# A nanobody against a Colletotrichum protein, one trial at a time

We begin with a 121-residue nanobody resting against a fungal N-terminal domain-containing protein from the Colletotrichum gloeosporioides species complex.

Here is the target, possibly one domain of the full protein: MEVVGAVSSFIAISQALVAGRHIVNVLRDIPKIGSELQSLDFEIQSLASAVKAAEKQQYISRGRQAESLDLKLAKERLEKTVEGLQNLHRRVTRTDEDGNVKARKTRCLFLQKDLADCRDKIRDARDTLHLVLMNMNLEETTCVERHPQKDVHKC

And here is the starting design: EVQLVESGGGLVQAGGSLRLSCAASGRTFSIRDMGWFRQAPGKERTFVARINLPFGITYYADSVKGRFTISRDNAKNTVYLQMNSLKPEDTAIYYCAAVGSDDYSGTFDYWGQGTQVTVSS

Predicted complex (target, then binder):
Amino acid sequence: MEVVGAVSSFIAISQALVAGRHIVNVLRDIPKIGSELQSLDFEIQSLASAVKAAEKQQYISRGRQAESLDLKLAKERLEKTVEGLQNLHRRVTRTDEDGNVKARKTRCLFLQKDLADCRDKIRDARDTLHLVLMNMNLEETTCVERHPQKDVHKC
Amino acid sequence: EVQLVESGGGLVQAGGSLRLSCAASGRTFSIRDMGWFRQAPGKERTFVARINLPFGITYYADSVKGRFTISRDNAKNTVYLQMNSLKPEDTAIYYCAAVGSDDYSGTFDYWGQGTQVTVSS
């Protein structure tokens, strides 16, 4: 498997997160991990929603100001989070003879911890992204109030 | 609706190489995985390789591991099968297939028409 280099757009990140939910279906029938799996699925969905909000915010701000350093760093963190989910998927899946994706038996011993670690990183990435988006909205609103006529792009 | 079109099949000598392509069109945002299957004359269709499009994770049948490589170009909605060290038993019609993103079963829902690969001694 090749590791995708940088996931550079919010659209690509969102698609990767939604696709990554497939691991929940693959692992569904493994005993003793149901709560970790349910929690991971919830956090993936929550992060995907936050990424869609960031996509919309970036579209609205297009052409008015350069991408902030905080937003760029948030993207880099999201890319690492997606890479972590990708690595988890690679470690815990295989195919059967018919090409159907199944759980890889040799990785089950640490699965609860791996799921919890991945979930926690996803939740942290979501929280960071929400904070960045909230700060961008405050800066944009403050800029418009101070410069209602011109120089809005300076903000 | 998704359409899959294979290309790159042909006649090649044993030990040679061939690269198959599969271009997806239509509602390509709705596909999650793509793969290759093959069917030799008089036999059932068998799995060759699968790739998860968002993550690039690859899976192979044991009979082709180390010789075949599946890859993707998401910008072109295209997957490739690089076939090296070909053997006469690799002779088959090769089918491209895709898994829909809304299909929780994870089975291949979309199929191409196939491309013939013939490996001669």

Every structure and outcome we discuss is computed rather than measured. Numbering runs sequentially along each chain, without an antibody scheme.

The binder's second recognition loop, CDR2, lays Pro54, Phe55 and Ile57 across the target's helices, around Ala16 and His89. Next door, binder Phe47, Arg50 and Tyr59 meet the target's strands and loop from Thr93 to Val101. Arg32 in CDR1 hydrogen-bonds to target His22, and Tyr104 in CDR3 leans on target Asn25.

## Isoleucine 57 to threonine

Our first trial changes isoleucine 57 to threonine, in CDR2, and predicted binding is improved. Isoleucine lies against target Gln86, His89 and Arg90. Threonine gives up Gln86 but adds a hydrogen bond to His89, so a small hydroxyl-bearing side chain seems to suit this polar patch. Nearby, binder Tyr59 loses its own bond to His89, while Asn52 reaches that histidine and Phe55 reaches target Ala19. This design becomes the current lead.

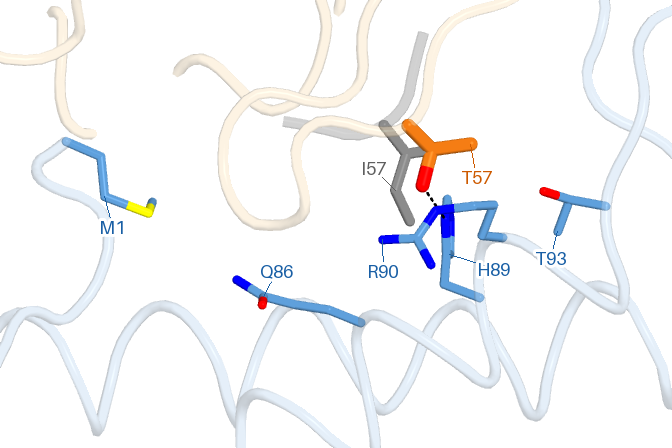
Isoleucine 57 (gray) to threonine (orange), with target residues including Gln86, His89 and Arg90 in blue. Here and below, any dashes link polar atoms that lie close in one sampled model; the discussion ignores those that don't recur across predictions.

## Phenylalanine 108 to isoleucine

In CDR3, phenylalanine 108 to isoleucine is expected to hurt. The ring only grazes target Gly99, and isoleucine makes no lasting contact. So faint a touch hardly explains the result. We keep phenylalanine.

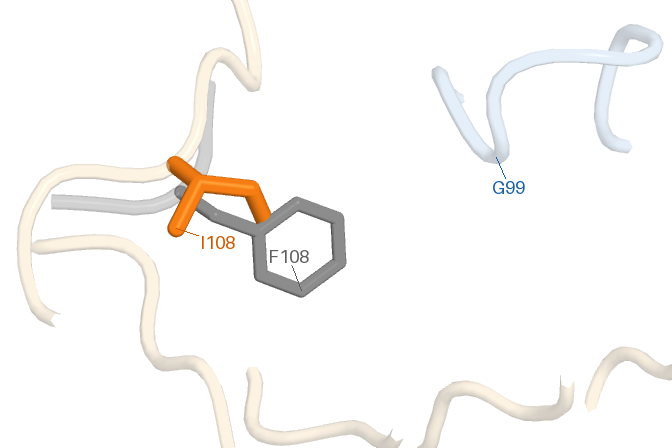
Phenylalanine 108 to isoleucine, near target Gly99.

## Tyrosine 59 to glutamine

Now take tyrosine 59 to glutamine, in CDR2. Predicted binding is much weaker. Tyrosine hydrogen-bonds to target Thr93 and spreads over Arg94, Thr95 and Val101; with glutamine, the nanobody cannot be placed reliably. Glutamine can form hydrogen bonds too, so what it lacks is probably the broad ring covering those strands.

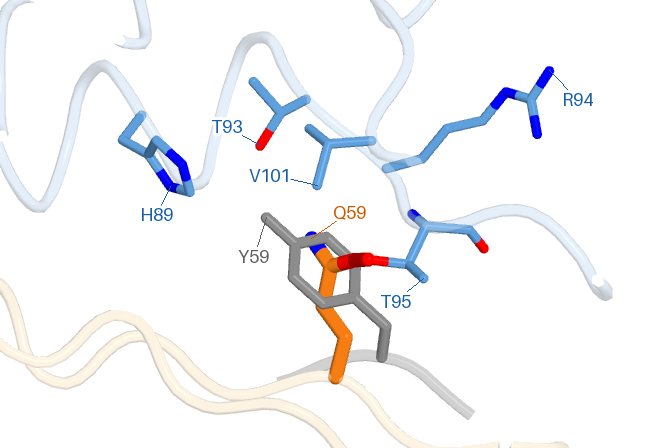
Tyrosine 59 to glutamine, with target Thr93, Arg94, Thr95 and Val101.

## Phenylalanine 55 to leucine and threonine 57 to aspartate

This trial pairs phenylalanine 55 to leucine with threonine 57 to aspartate. By the model, the variant is far less likely to bind. In the current lead, Phe55 spans target Ala19, Gly20, Leu85, Gln86 and His89, and Thr57 bonds to His89. The variant has no dependable arrangement to inspect. Leucine may underfill the space between the helices, or aspartate's charge may be costly to bury; we cannot separate the two.

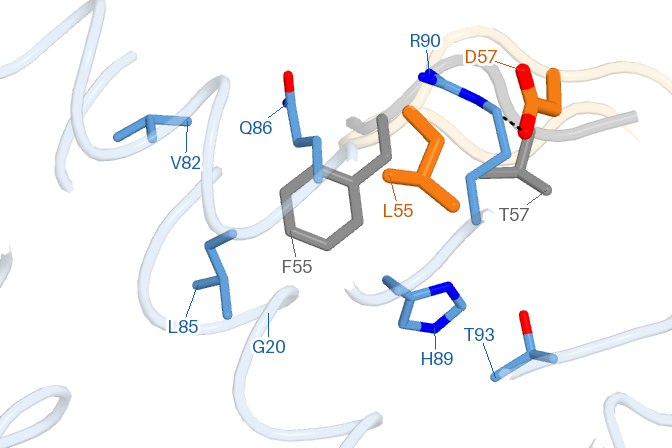
Phenylalanine 55 to leucine and threonine 57 to aspartate, among target Gly20, Leu85, Gln86, His89 and Arg90.

## Arginines 32 and 50 to lysine

With arginine 32 to lysine and arginine 50 to lysine, predicted binding is greatly reduced. Arg32 only brushes target His22 in the current lead, whereas Arg50, in CDR2, bonds to the backbone of target Gly99 and rests on Val101. Both charges survive the replacements, yet the binder's position becomes uncertain. Positive charge alone appears insufficient at one or both sites.

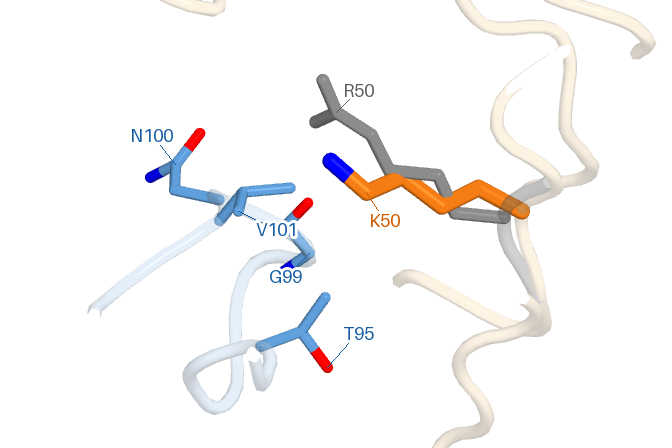
Arginine 50 to lysine, overlaid on the earlier design's pose, with target Thr95, Gly99, Asn100 and Val101.

## Proline 54 to leucine and phenylalanine 55 to isoleucine

Proline 54 to leucine, together with phenylalanine 55 to isoleucine, is predicted to be strongly deleterious. Leucine keeps proline's contact with target Ala19 and adds Gln15, and both new residues bond through their backbones to target Gln86. But isoleucine misses target Gly20 and Leu85, which the ring reaches, and binder Asn52 leaves target His89. Lost aromatic packing could be responsible, as could the loss of proline's rigidity.

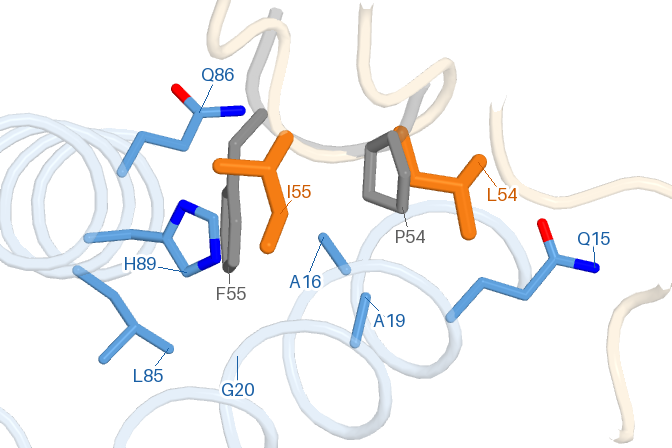
Proline 54 to leucine and phenylalanine 55 to isoleucine, facing target Gln15, Ala19, Gly20, Leu85 and Gln86.

## Asparagine 52 to glutamate and tyrosine 104 to arginine

Next come asparagine 52 to glutamate and tyrosine 104 to arginine, a combination expected to hurt badly. The original residues touch target His89 and Asn25, respectively, and the variant yields no convincing complex. Each replacement puts a charge where a neutral side chain makes contact, and either might be the trouble.

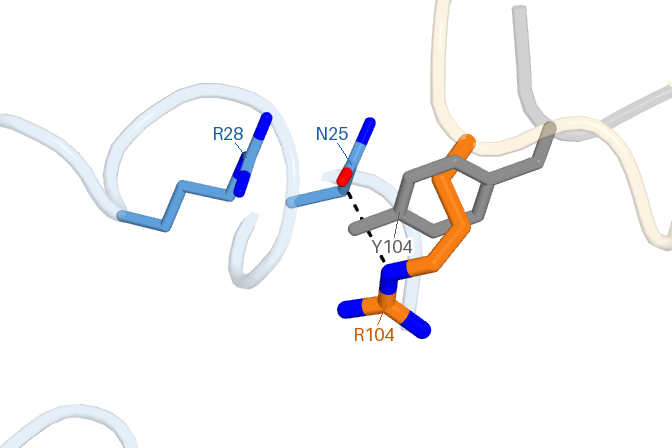
Tyrosine 104 to arginine, beside target Asn25 and Arg28.

## Arginine 50 to isoleucine

When we change arginine 50 to isoleucine, predicted binding is far weaker. Isoleucine might seem a reasonable partner for target Val101, but its short side chain cannot donate a hydrogen bond to the Gly99 backbone. No trustworthy placement emerges, which suggests that arginine's reach and polar tip matter.

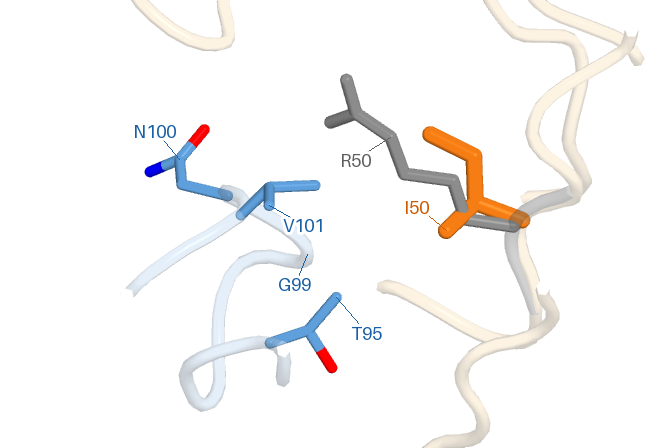
Arginine 50 to isoleucine, superimposed on the earlier design's pose, near target Gly99 and Val101.

## Arginine 32 to glutamate and tyrosine 59 to glutamine

Combining arginine 32 to glutamate with tyrosine 59 to glutamine sharply reduces predicted binding. The charge near target His22 is reversed, the ring over the target's strands is gone, and the docking is unresolved. Since glutamine 59 does great damage by itself, we learn little about glutamate 32.

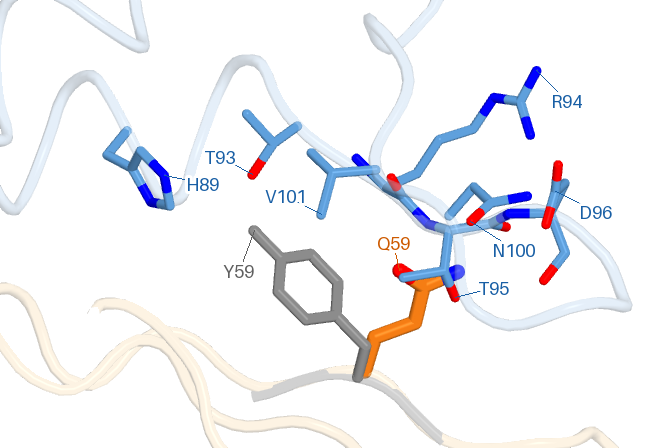
Tyrosine 59 to glutamine, placed on the earlier design's pose, with target Thr93, Arg94, Thr95 and Val101.

## Arginine 32 to asparagine and aspartate 103 to asparagine

Here we change arginine 32 to asparagine and, in CDR3, aspartate 103 to asparagine. Predicted binding is much stronger. Where arginine skims target His22, Asn32 settles against both His22 and Ala19. Asn103 lightly touches His22, whereas aspartate has no consistent partner.

The gains spread along the binder: Pro54 meets target Gln15, the Ser101 backbone bonds to target His22, and Tyr104 meets target Arg21. Perhaps shedding bulk and charge lets the loops sit closer to this helix, though neither replacement can claim the credit alone. Both join Thr57 in the current lead.

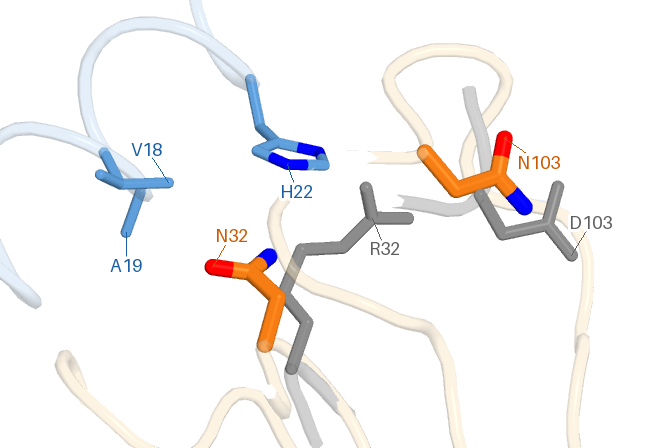
Arginine 32 to asparagine and aspartate 103 to asparagine, with target Val18, Ala19 and His22.

## Asparagine 32 to aspartate and tyrosine 104 to lysine

Asparagine 32 to aspartate, plus tyrosine 104 to lysine, makes the design less likely to bind, by the model. Aspartate retains target His22 but loses Ala19. Tyrosine lies along target Arg21, His22 and Asn25, its backbone bonded to Asn25, and lysine sustains none of this. The binder's backbone bonds from Phe55 to target Gln86 and Ser101 to His22 also go, as does Pro54's contact with Gln15. Either new charge may unsettle the fit along the helix.

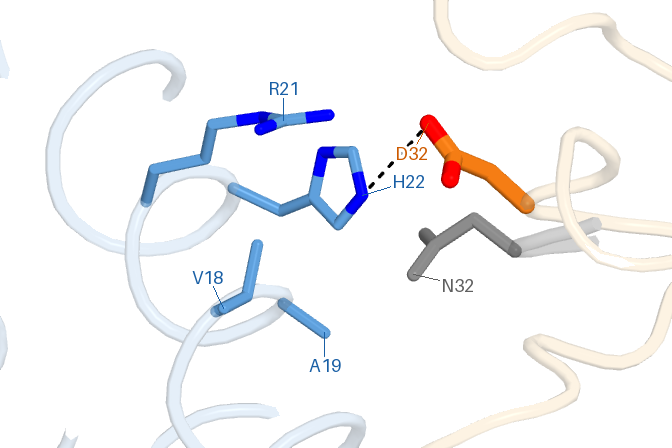
Asparagine 32 to aspartate, near target Val18, Ala19, Arg21 and His22.

## Phenylalanine 29 to tyrosine

In CDR1, phenylalanine 29 to tyrosine is predicted to be roughly neutral. Either ring just skirts target Gln15, so the added hydroxyl probably has little to do. Binder Tyr104 loses its backbone bond to target Asn25, at no evident cost. The current lead stands.

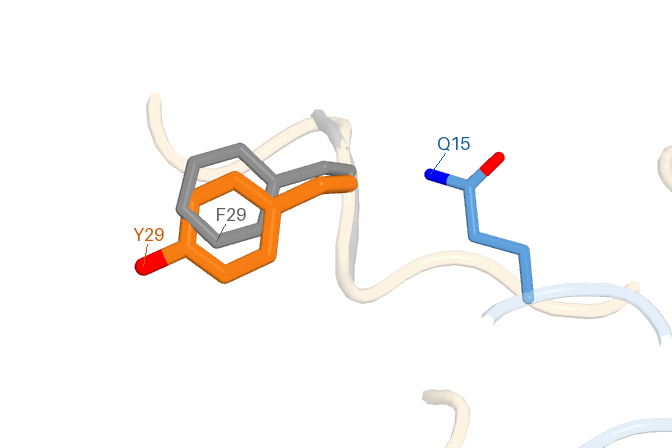
Phenylalanine 29 to tyrosine, beside target Gln15.

## Tyrosine 59 to isoleucine

Tyrosine 59 to isoleucine is expected to hurt severely. Isoleucine has neither a hydroxyl for target Thr93 nor a flat face for the strands, and the binder finds no well-defined seat. With both polar glutamine and hydrophobic isoleucine falling short, the site seems to need the ring, perhaps with its hydroxyl.

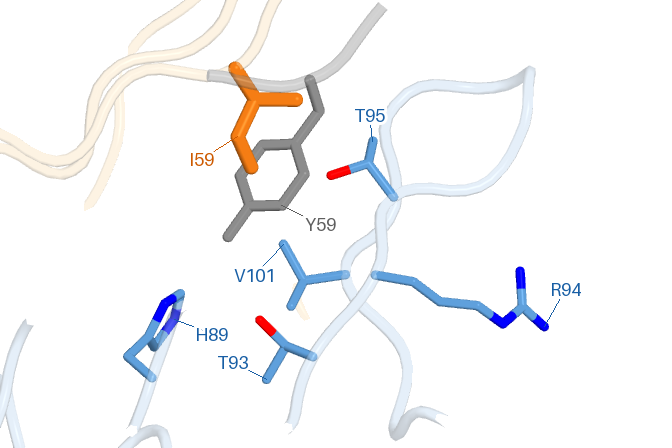
Tyrosine 59 to isoleucine, with target His89, Thr93, Arg94, Thr95 and Val101.

## Arginine 50 to tryptophan

For arginine 50 to tryptophan, predicted binding is heavily reduced, and the complex is too uncertain to read. Tryptophan is large and can donate a hydrogen bond, but its rigid ring may not reach the target's Gly99 backbone as arginine does. Together with isoleucine and, less directly, lysine, this points toward arginine's particular geometry.

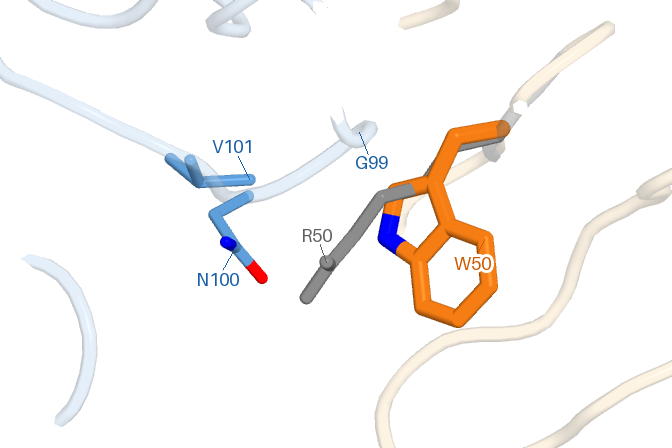
Arginine 50 to tryptophan, overlaid on the earlier design's pose, with target Gly99, Asn100 and Val101.

## Asparagine 32 to arginine and tyrosine 104 to glutamate

Now consider asparagine 32 to arginine with tyrosine 104 to glutamate. The pair is predicted to be highly deleterious. Arginine hydrogen-bonds to target His22 but gives up Ala19, and glutamate holds none of tyrosine's contacts. Again, binder Pro54 leaves target Gln15, and the Phe55 and Ser101 backbone bonds disappear. A new hydrogen bond apparently cannot repay such broad losses.

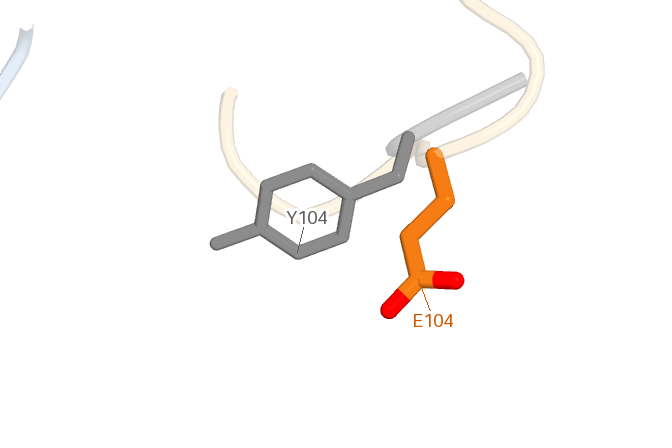
Tyrosine 104 to glutamate, with the old binder laid onto the new pose and no target residue near enough to draw.

## Proline 54 to leucine

With proline 54 to leucine alone, predicted binding is much weaker. Leucine keeps target Gln15 and Ala19 but loses Ala16. Binder Asn32 also comes away from target Ala19 and His22, and Phe55 loses its backbone bond to Gln86. Proline probably holds CDR2 in a shape that seats other residues too, so its loss may have contributed to the earlier paired result.

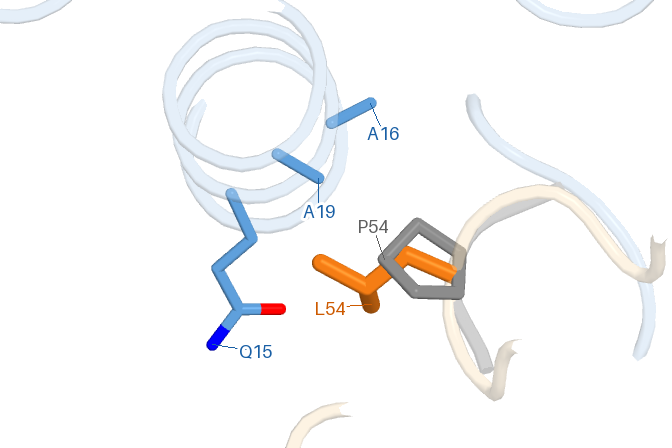
Proline 54 to leucine, with target Gln15, Ala16 and Ala19.

## Threonine 57, asparagine 32 and asparagine 103 together

The best design overall carries isoleucine 57 to threonine, arginine 32 to asparagine and aspartate 103 to asparagine. Its predicted binding is far stronger than the starting design's, and its interface is modelled with confidence.

Its sequence is: EVQLVESGGGLVQAGGSLRLSCAASGRTFSINDMGWFRQAPGKERTFVARINLPFGTTYYADSVKGRFTISRDNAKNTVYLQMNSLKPEDTAIYYCAAVGSDNYSGTFDYWGQGTQVTVSS

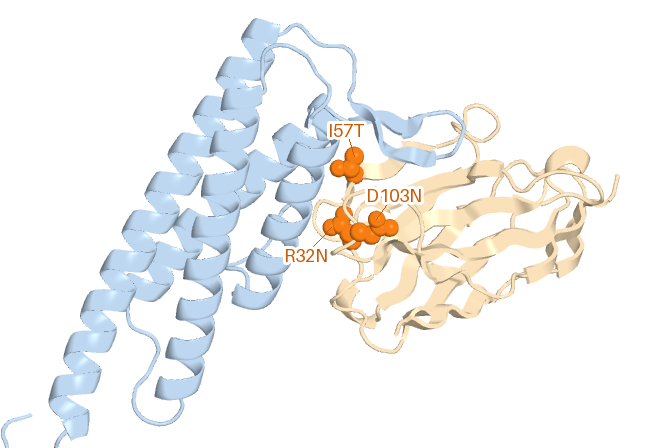
The final complex, with the target pale blue, the binder pale orange and side chains that differ from the start as orange spheres.

So what does this target want? At its strands and loop, the predictions favor Arg50 reaching the target's Gly99 backbone and Tyr59 covering Thr93 through Thr95. Framework Phe47 sits here too, though no trial tests it.

At the helices, they favor rigid Pro54 and small, polar Thr57 beside target His89. They also support aromatic rings at binder positions 55 and 104 and neutral asparagines at 32 and 103, although that evidence comes only from paired replacements.

The predictions argue against trading interface rings for aliphatic or charged side chains, loosening CDR2 at its proline, or assuming that lysine can stand in for arginine.